# Mutating an antibody Fv against a RelE/ParE family toxin

The target is a type II toxin-antitoxin system RelE/ParE family toxin from Gammaproteobacteria: MAFTLSQQAEQDLIDIFITGAKQFGIAQAKRYHLQFKNTFEFLAAHPQAAPLRTEIEPPVRIHPTGSHLVIYQQMVDSSIFIIRICHSHEDWLSKGF

The starting antibody Fv: VH: EVQLEQSGAELMKPGASVKISCKATGYTFDSYFTEWIKQRPGHSLEWIGEIDLDLNIKYYNEKVKGKVTFTADASSNTAYMQLSSLTSEDSAVYYCAREDEDSKYWGQGTTLTVSS VL: DIELTQSPATLSVTPGDSVSLSCRASQSISNFLHWYQQKSHESPRLLIKYANELMSGIPSRFSGSGSGTDFTLSINSVETEDFGVYFCQQGSSLPITFGGGTKLDIK

Here is the predicted structure of the unmutated complex.
Amino acid sequence: MAFTLSQQAEQDLIDIFITGAKQFGIAQAKRYHLQFKNTFEFLAAHPQAAPLRTEIEPPVRIHPTGSHLVIYQQMVDSSIFIIRICHSHEDWLSKGF
Amino acid sequence: EVQLEQSGAELMKPGASVKISCKATGYTFDSYFTEWIKQRPGHSLEWIGEIDLDLNIKYYNEKVKGKVTFTADASSNTAYMQLSSLTSEDSAVYYCAREDEDSKYWGQGTTLTVSS
Amino acid sequence: DIELTQSPATLSVTPGDSVSLSCRASQSISNFLHWYQQKSHESPRLLIKYANELMSGIPSRFSGSGSGTDFTLSINSVETEDFGVYFCQQGSSLPITFGGGTKLDIK
Repeated sequence: MAFTLSQQAEQDLIDIFITGAKQFGIAQAKRYHLQFKNTFEFLAAHPQAAPLRTEIEPPVRIHPTGSHLVIYQQMVDSSIFIIRICHSHEDWLSKGF
Repeated sequence: EVQLEQSGAELMKPGASVKISCKATGYTFDSYFTEWIKQRPGHSLEWIGEIDLDLNIKYYNEKVKGKVTFTADASSNTAYMQLSSLTSEDSAVYYCAREDEDSKYWGQGTTLTVSS
Repeated sequence: DIELTQSPATLSVTPGDSVSLSCRASQSISNFLHWYQQKSHESPRLLIKYANELMSGIPSRFSGSGSGTDFTLSINSVETEDFGVYFCQQGSSLPITFGGGTKLDIK
């Protein structure tokens, strides 16, 4: 099973890393980065682990990692596409997908 | 035990490009990033940047903007650093390094000499 | 970029002496400072993480202290294998930066 990150999700990871490094140091930021990699692998193996949120347009699945939410969708080939990674206290719906 | 094996020394002319490799071998555990560090003779260590081999996510020092390109082959656990438009300022030993939980592993270094 | 200033540039000591090496950051980096040893023609070796956490396999004669902007690496009773160059590195923000190094020489 495979996963792909959107360009915005890649930038989200970069921004999370930079912010985390400032607050907690680079080593802790690297450990948090590994948590995201583990989440992506888990979701690729279990694409429907999170329920489909049909109240959102377009419909997406949302899975937590630490203080963040991984926003993704399952593609027709059963791979997953990581759309965004947003802070759990952030108004991520207004940012657009 | 993780070991980082770098490609051999390079003697290059100004204006050329060179690609240095760093292959990780040893036990199977996740490493977050492969880092690249430059050390010119008689100078301190200079962080060039880092790459996540699996996600192909890259962080560059702004000082190397336009000079350095990172690539990776995740299946062979190998990171690459390409240096372009070589000048004498690029003559240095280049190290790769990888960090796991509480350890940091360094390659043996690759000496690059740029001379006319 | 966070600048790290190491002093002195060179220390000449006799085996058995105790020494302290200084690293000063241009802004607070909390305890996110790491110390490396580099011997001639070798890769750097990580000695201490987070200002004072001694790495596995490093002799107990090495210790670190400090937080914020001022950090110290101490070697109690220097041994002949300790001669080389010592670098501090900040782990607070990108880009990662290193100090200029302190050379520990015999004599």

The site is mostly helical, with a hydrophobic patch around I14 and F17, a loop near I26, and a basic stretch holding K30, R31 and K37. Antibody residues are marked HC (heavy chain) or LC (light chain) and numbered sequentially along each chain; unmarked residues are the target's.

Structures and outcomes alike are computed, so every verdict comes from a prediction rather than an assay. Each candidate is made from, and compared with, the current lead, initially the starting Fv.

## HC Y59F

What happens when HC Y59, a CDR-H2 residue resting on I14 and F17, loses its hydroxyl?

The candidate ranks higher and becomes the current lead. Phenylalanine keeps both contacts and adds I18, probably because a wholly nonpolar ring suits this hydrophobic patch.

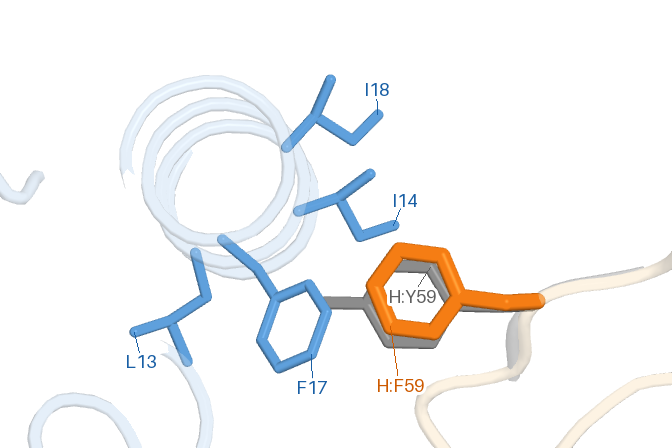
HC Y59F near L13, I14, F17 and I18, with the old side chain gray, the new one orange and target residues blue. The close-ups each come from a single predicted structure, whose polar contacts are dashed; the description keeps to bonds found in a majority of the models.

## HC D54T/F59E

HC D54 forms a salt bridge with K37, and HC F59 covers I14, F17 and I18. How do threonine and glutamate fare in their places?

The predicted loss is large. HC T54 touches K37 without pairing charges, while HC E59 only grazes I14. Losing the salt bridge and exchanging a ring for a charge could both contribute.

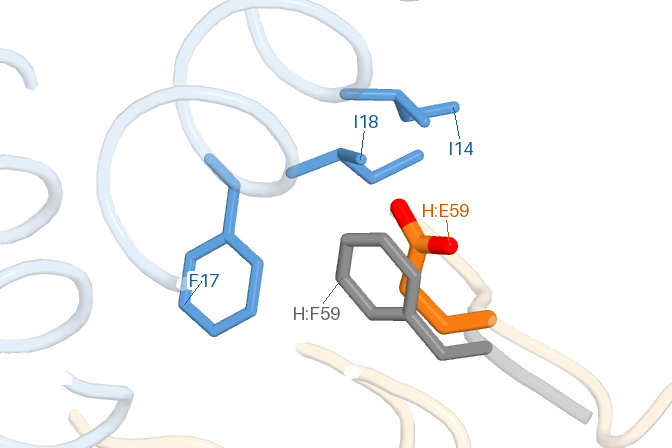
HC F59E beside I14, F17 and I18.

## HC S31W/LC L94S

What if HC S31, which brushes L34 and K37, grows to tryptophan while LC L94, seated against F17 and I26, shrinks to serine?

This candidate scores far below the current lead. The tryptophan lies against K37, HC D54 loses its packing there, and the serine scarcely reaches I26. Crowding at the lysine, lost hydrophobic contact, or both may be responsible.

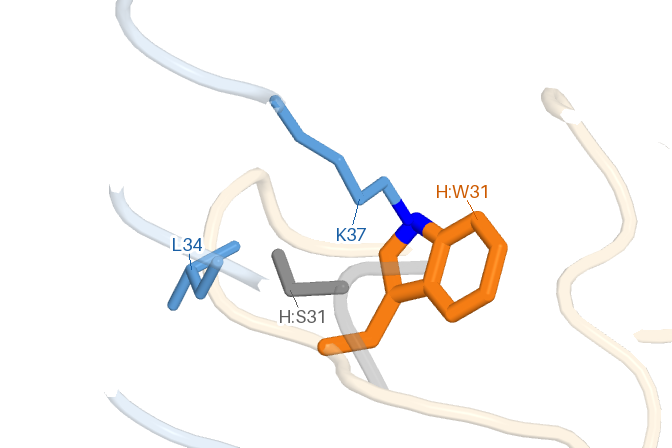
HC S31W with L34 and K37.

## HC D52E

HC D52 hydrogen-bonds to H33 and forms a salt bridge with K37. Does a longer acid make a difference?

The ranking is essentially unchanged, and the current lead stays. Glutamate keeps the hydrogen bond and leans on H33 but gives up K37, while HC I57 gains contact with E10 and H33. These shifts may cancel out.

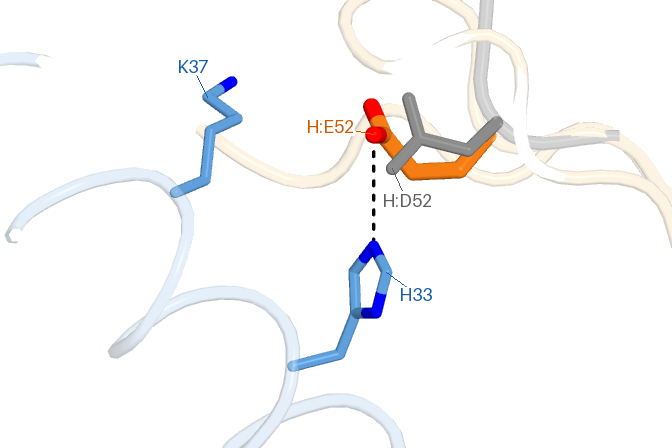
HC D52E with H33 and K37.

## HC F33Y/LC S93P

HC F33 in CDR-H1 meets F17, K30 and H33, while LC S93 in CDR-L3 skims K22 and I26. What follows from tyrosine and proline here?

The candidate ranks far lower. Its placement on the target is too uncertain for contacts to explain why. The hydroxyl might be hard to accommodate, or proline might distort its loop.

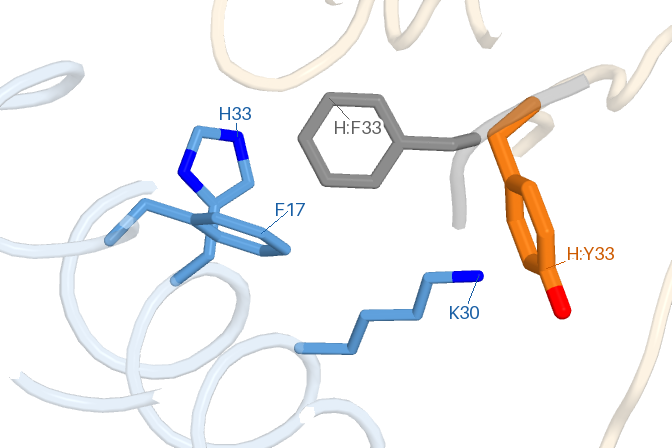
HC F33Y laid onto the earlier design's pose, near F17, K30 and H33.

## LC S92R

How does arginine compare with LC S92, which lightly touches A21, K22, G25 and I26?

It scores about level and is not kept. Arginine hydrogen-bonds to the backbone of A21 and K22, but LC F32 loses its hold on F24 and G25, possibly offsetting the new bonds.

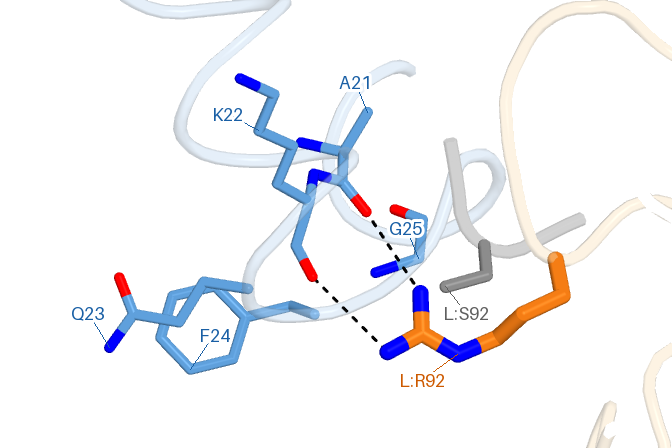
LC S92R alongside A21, K22, F24 and G25.

## HC D30H/Y32P

In the current lead's CDR-H1, HC D30 has no consistent target contact and HC Y32 rests on L34. What do histidine and proline bring?

They bring a predicted gain, and both join HC F59 in the current lead. The histidine only brushes L34, and the proline sits against H33. Such modest contacts explain little. Proline may steady the loop, but neither mutation can be credited alone.

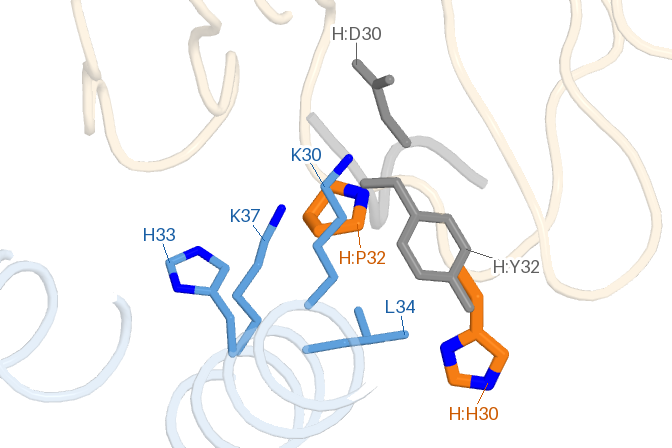
HC D30H/Y32P near K30, H33, L34 and K37.

## HC I57F

What comes of placing an aromatic ring at HC I57, which lies against I14 from CDR-H2?

The result ranks lower. Yet phenylalanine reaches L13, I14, F17 and H33, and HC N56 gains a hydrogen bond to E10. The added contacts do not explain the loss; isoleucine's compact, branched shape may simply fit better.

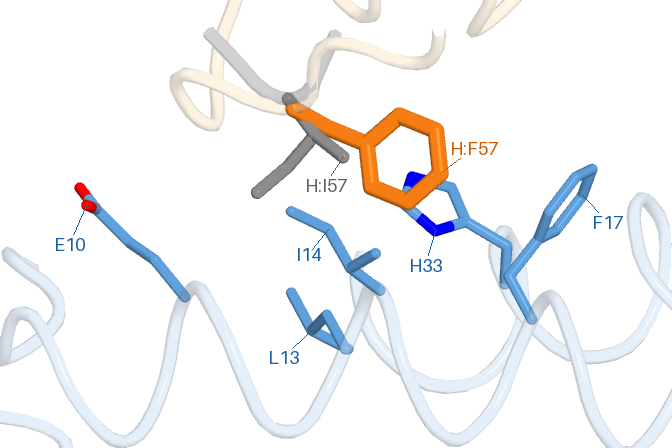
HC I57F among E10, L13, I14, F17 and H33.

## HC L55F

HC L55 nestles among F3, L5, K37 and F40. How does phenylalanine fare there?

It scores far below leucine. The ring gains L13 and H33 but leaves L5, while HC D52 loses its K37 salt bridge and HC F59 loses I18. The extra bulk probably displaces neighbouring parts of CDR-H2.

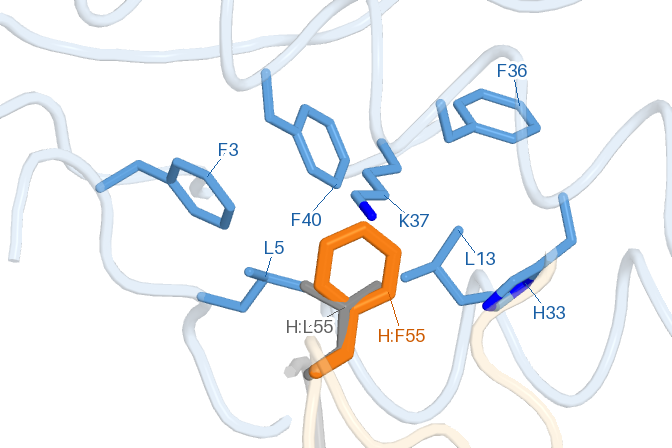
HC L55F surrounded by F3, L5, L13, H33, K37 and F40.

## HC H30D/I57F

What if HC H30, at the edge of L34, returns to aspartate while phenylalanine replaces HC I57 against I14?

The pair gives a predicted loss. Aspartate grazes L34 just as histidine does. HC F57 spreads across L13, I14, F17 and H33, and HC F59 loses I14 and F17, suggesting that the rings compete. Since HC I57F also loses alone, the reversion's role is unclear.

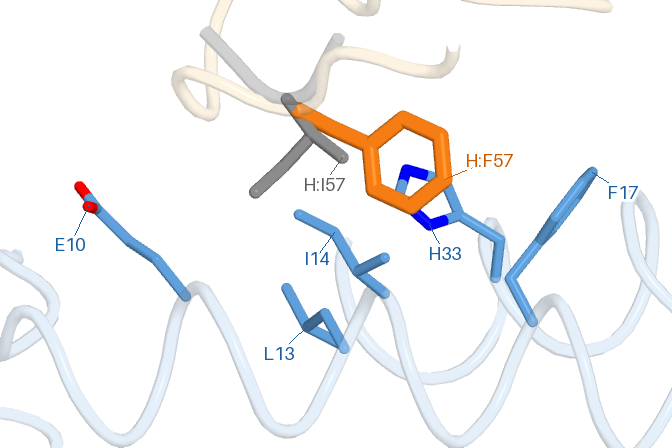
HC I57F with E10, L13, I14, F17 and H33.

## HC D54V/I57F

HC D54 pairs with K37, and HC I57 contacts I14. What is the effect of valine and phenylalanine together?

This combination ranks below the current lead. Valine touches K37, but the lysine loses its salt bridges to both HC D54 and HC D52. HC F57 makes its broad contacts again, and HC F59 loses I14. The ring alone could account for the drop, leaving valine's share uncertain.

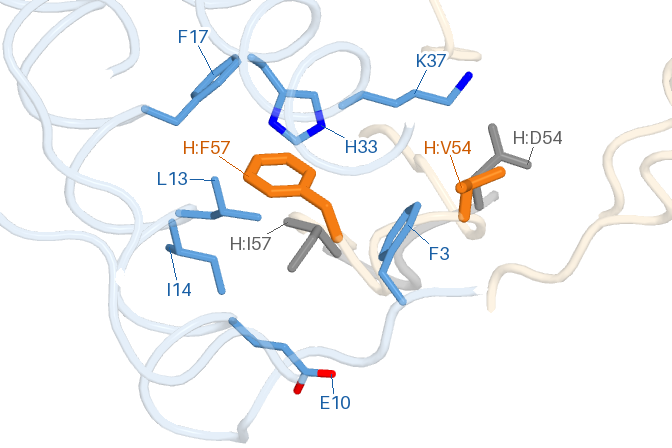
HC D54V/I57F near L13, I14, F17, H33 and K37.

## HC E50I

What happens when isoleucine replaces HC E50, a salt-bridge partner of K30?

The candidate scores lower. Isoleucine hardly touches K30, and farther away HC D52 loses K37 and HC L55 loses F40. The lysine likely favors this acid even with HC E35 and HC E99 also available.

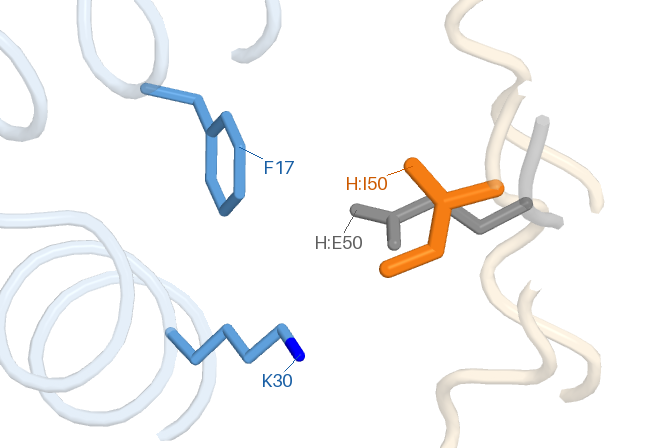
HC E50I beside F17 and K30.

## HC F59Y

HC F59 spans I14, F17 and I18. Does restoring the hydroxyl matter now that CDR-H1 has changed?

Tyrosine ranks lower. The I18 contact disappears, and HC D52 and HC L55 both lose K37. This mirrors HC Y59F and supports a preference for a nonpolar ring.

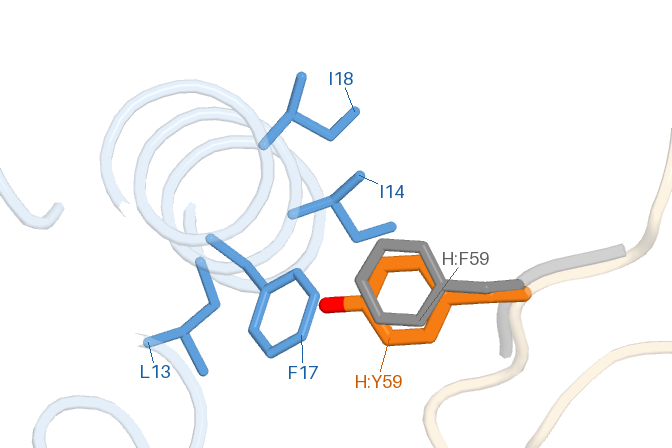
HC F59Y near L13, I14, F17 and I18.

## HC I57K/LC Y50K

What do lysines do in place of HC I57, which meets I14, and LC Y50, which skirts A27 and R31?

A large predicted loss follows. HC K57 keeps I14 and forms a salt bridge with E10, but LC K50 finds no lasting partner. HC D52 also loses K37, and HC F59 loses I18. A shifted CDR-H2 or repulsion near R31 could outweigh the new charge pair.

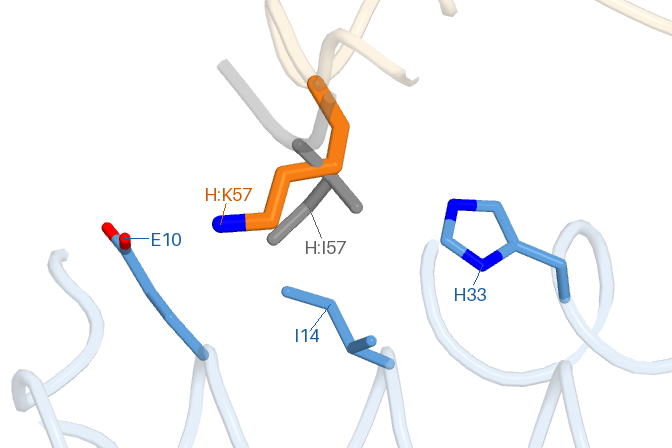
HC I57K with E10, I14 and H33.

## LC F32H

LC F32 in CDR-L1 lies over F24 and G25. How does histidine compare?

There is no clear change in rank, so phenylalanine stays. Histidine retains G25 but not F24, and HC P32 picks up L34. This edge of the interface seems to tolerate a smaller, more polar ring.

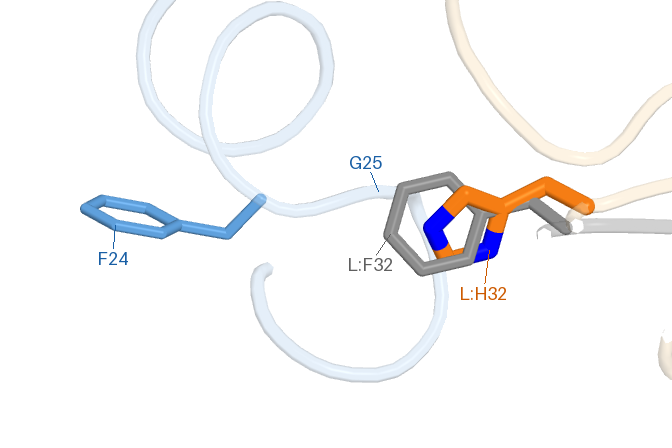
LC F32H next to F24 and G25.

## HC D54T/I57L

What results from threonine at HC D54, the partner of K37, and leucine at HC I57, the neighbour of I14?

The candidate scores below the current lead. Leucine trades I14 for E10 and L13. Threonine touches K37, as does HC P32, but both salt bridges to that lysine vanish. Either altered branching or lost charge could be the cause.

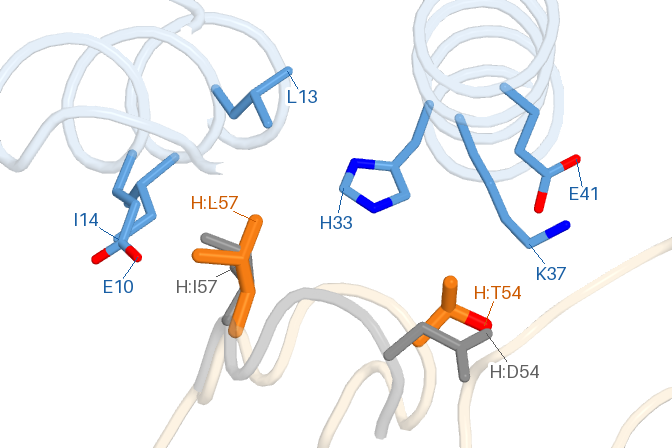
HC D54T/I57L near E10, L13, I14, H33 and K37.

## The resulting design

The best design carries HC D30H/Y32P/Y59F and ranks far above the start, with a confidently predicted interface: VH: EVQLEQSGAELMKPGASVKISCKATGYTFHSPFTEWIKQRPGHSLEWIGEIDLDLNIKFYNEKVKGKVTFTADASSNTAYMQLSSLTSEDSAVYYCAREDEDSKYWGQGTTLTVSS VL: DIELTQSPATLSVTPGDSVSLSCRASQSISNFLHWYQQKSHESPRLLIKYANELMSGIPSRFSGSGSGTDFTLSINSVETEDFGVYFCQQGSSLPITFGGGTKLDIK

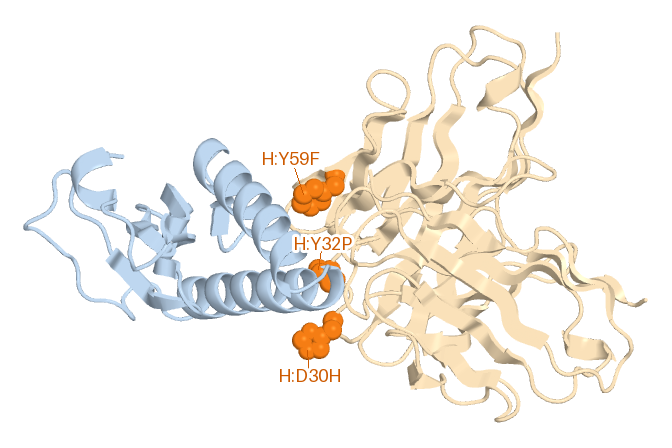
The whole final complex, with the target pale blue, the binder pale orange and side chains that differ from the start as orange spheres.

## What does this target want from a binder?

The predictions favor nonpolar side chains of well-matched shape: phenylalanine at HC 59 over I14, F17 and I18, isoleucine at HC 57 against I14, and leucine at HC 55 beside F3, L5 and F40. In CDR-H1 they favor HC H30 and HC P32 as a pair. HC F33, LC L94 and LC I96 complete the modelled packing around F17 and I26, and the LC G91 backbone hydrogen-bonds to I26, though none is tested alone.

They also favor acids facing the basic stretch. HC E35, HC E50 and HC E99 meet K30, HC D52 and HC D54 meet K37, and HC E101 meets R31. Only HC E50 is neutralized in isolation, with a predicted loss. Glutamate at HC 52, histidine at LC 32 and arginine at LC 92 appear tolerated.

The predictions argue against phenylalanine at HC 55 or HC 57, tyrosine at HC 59, and trading acids for neutral side chains near the lysines. Extra contacts appear to offer little when they disturb those already in place.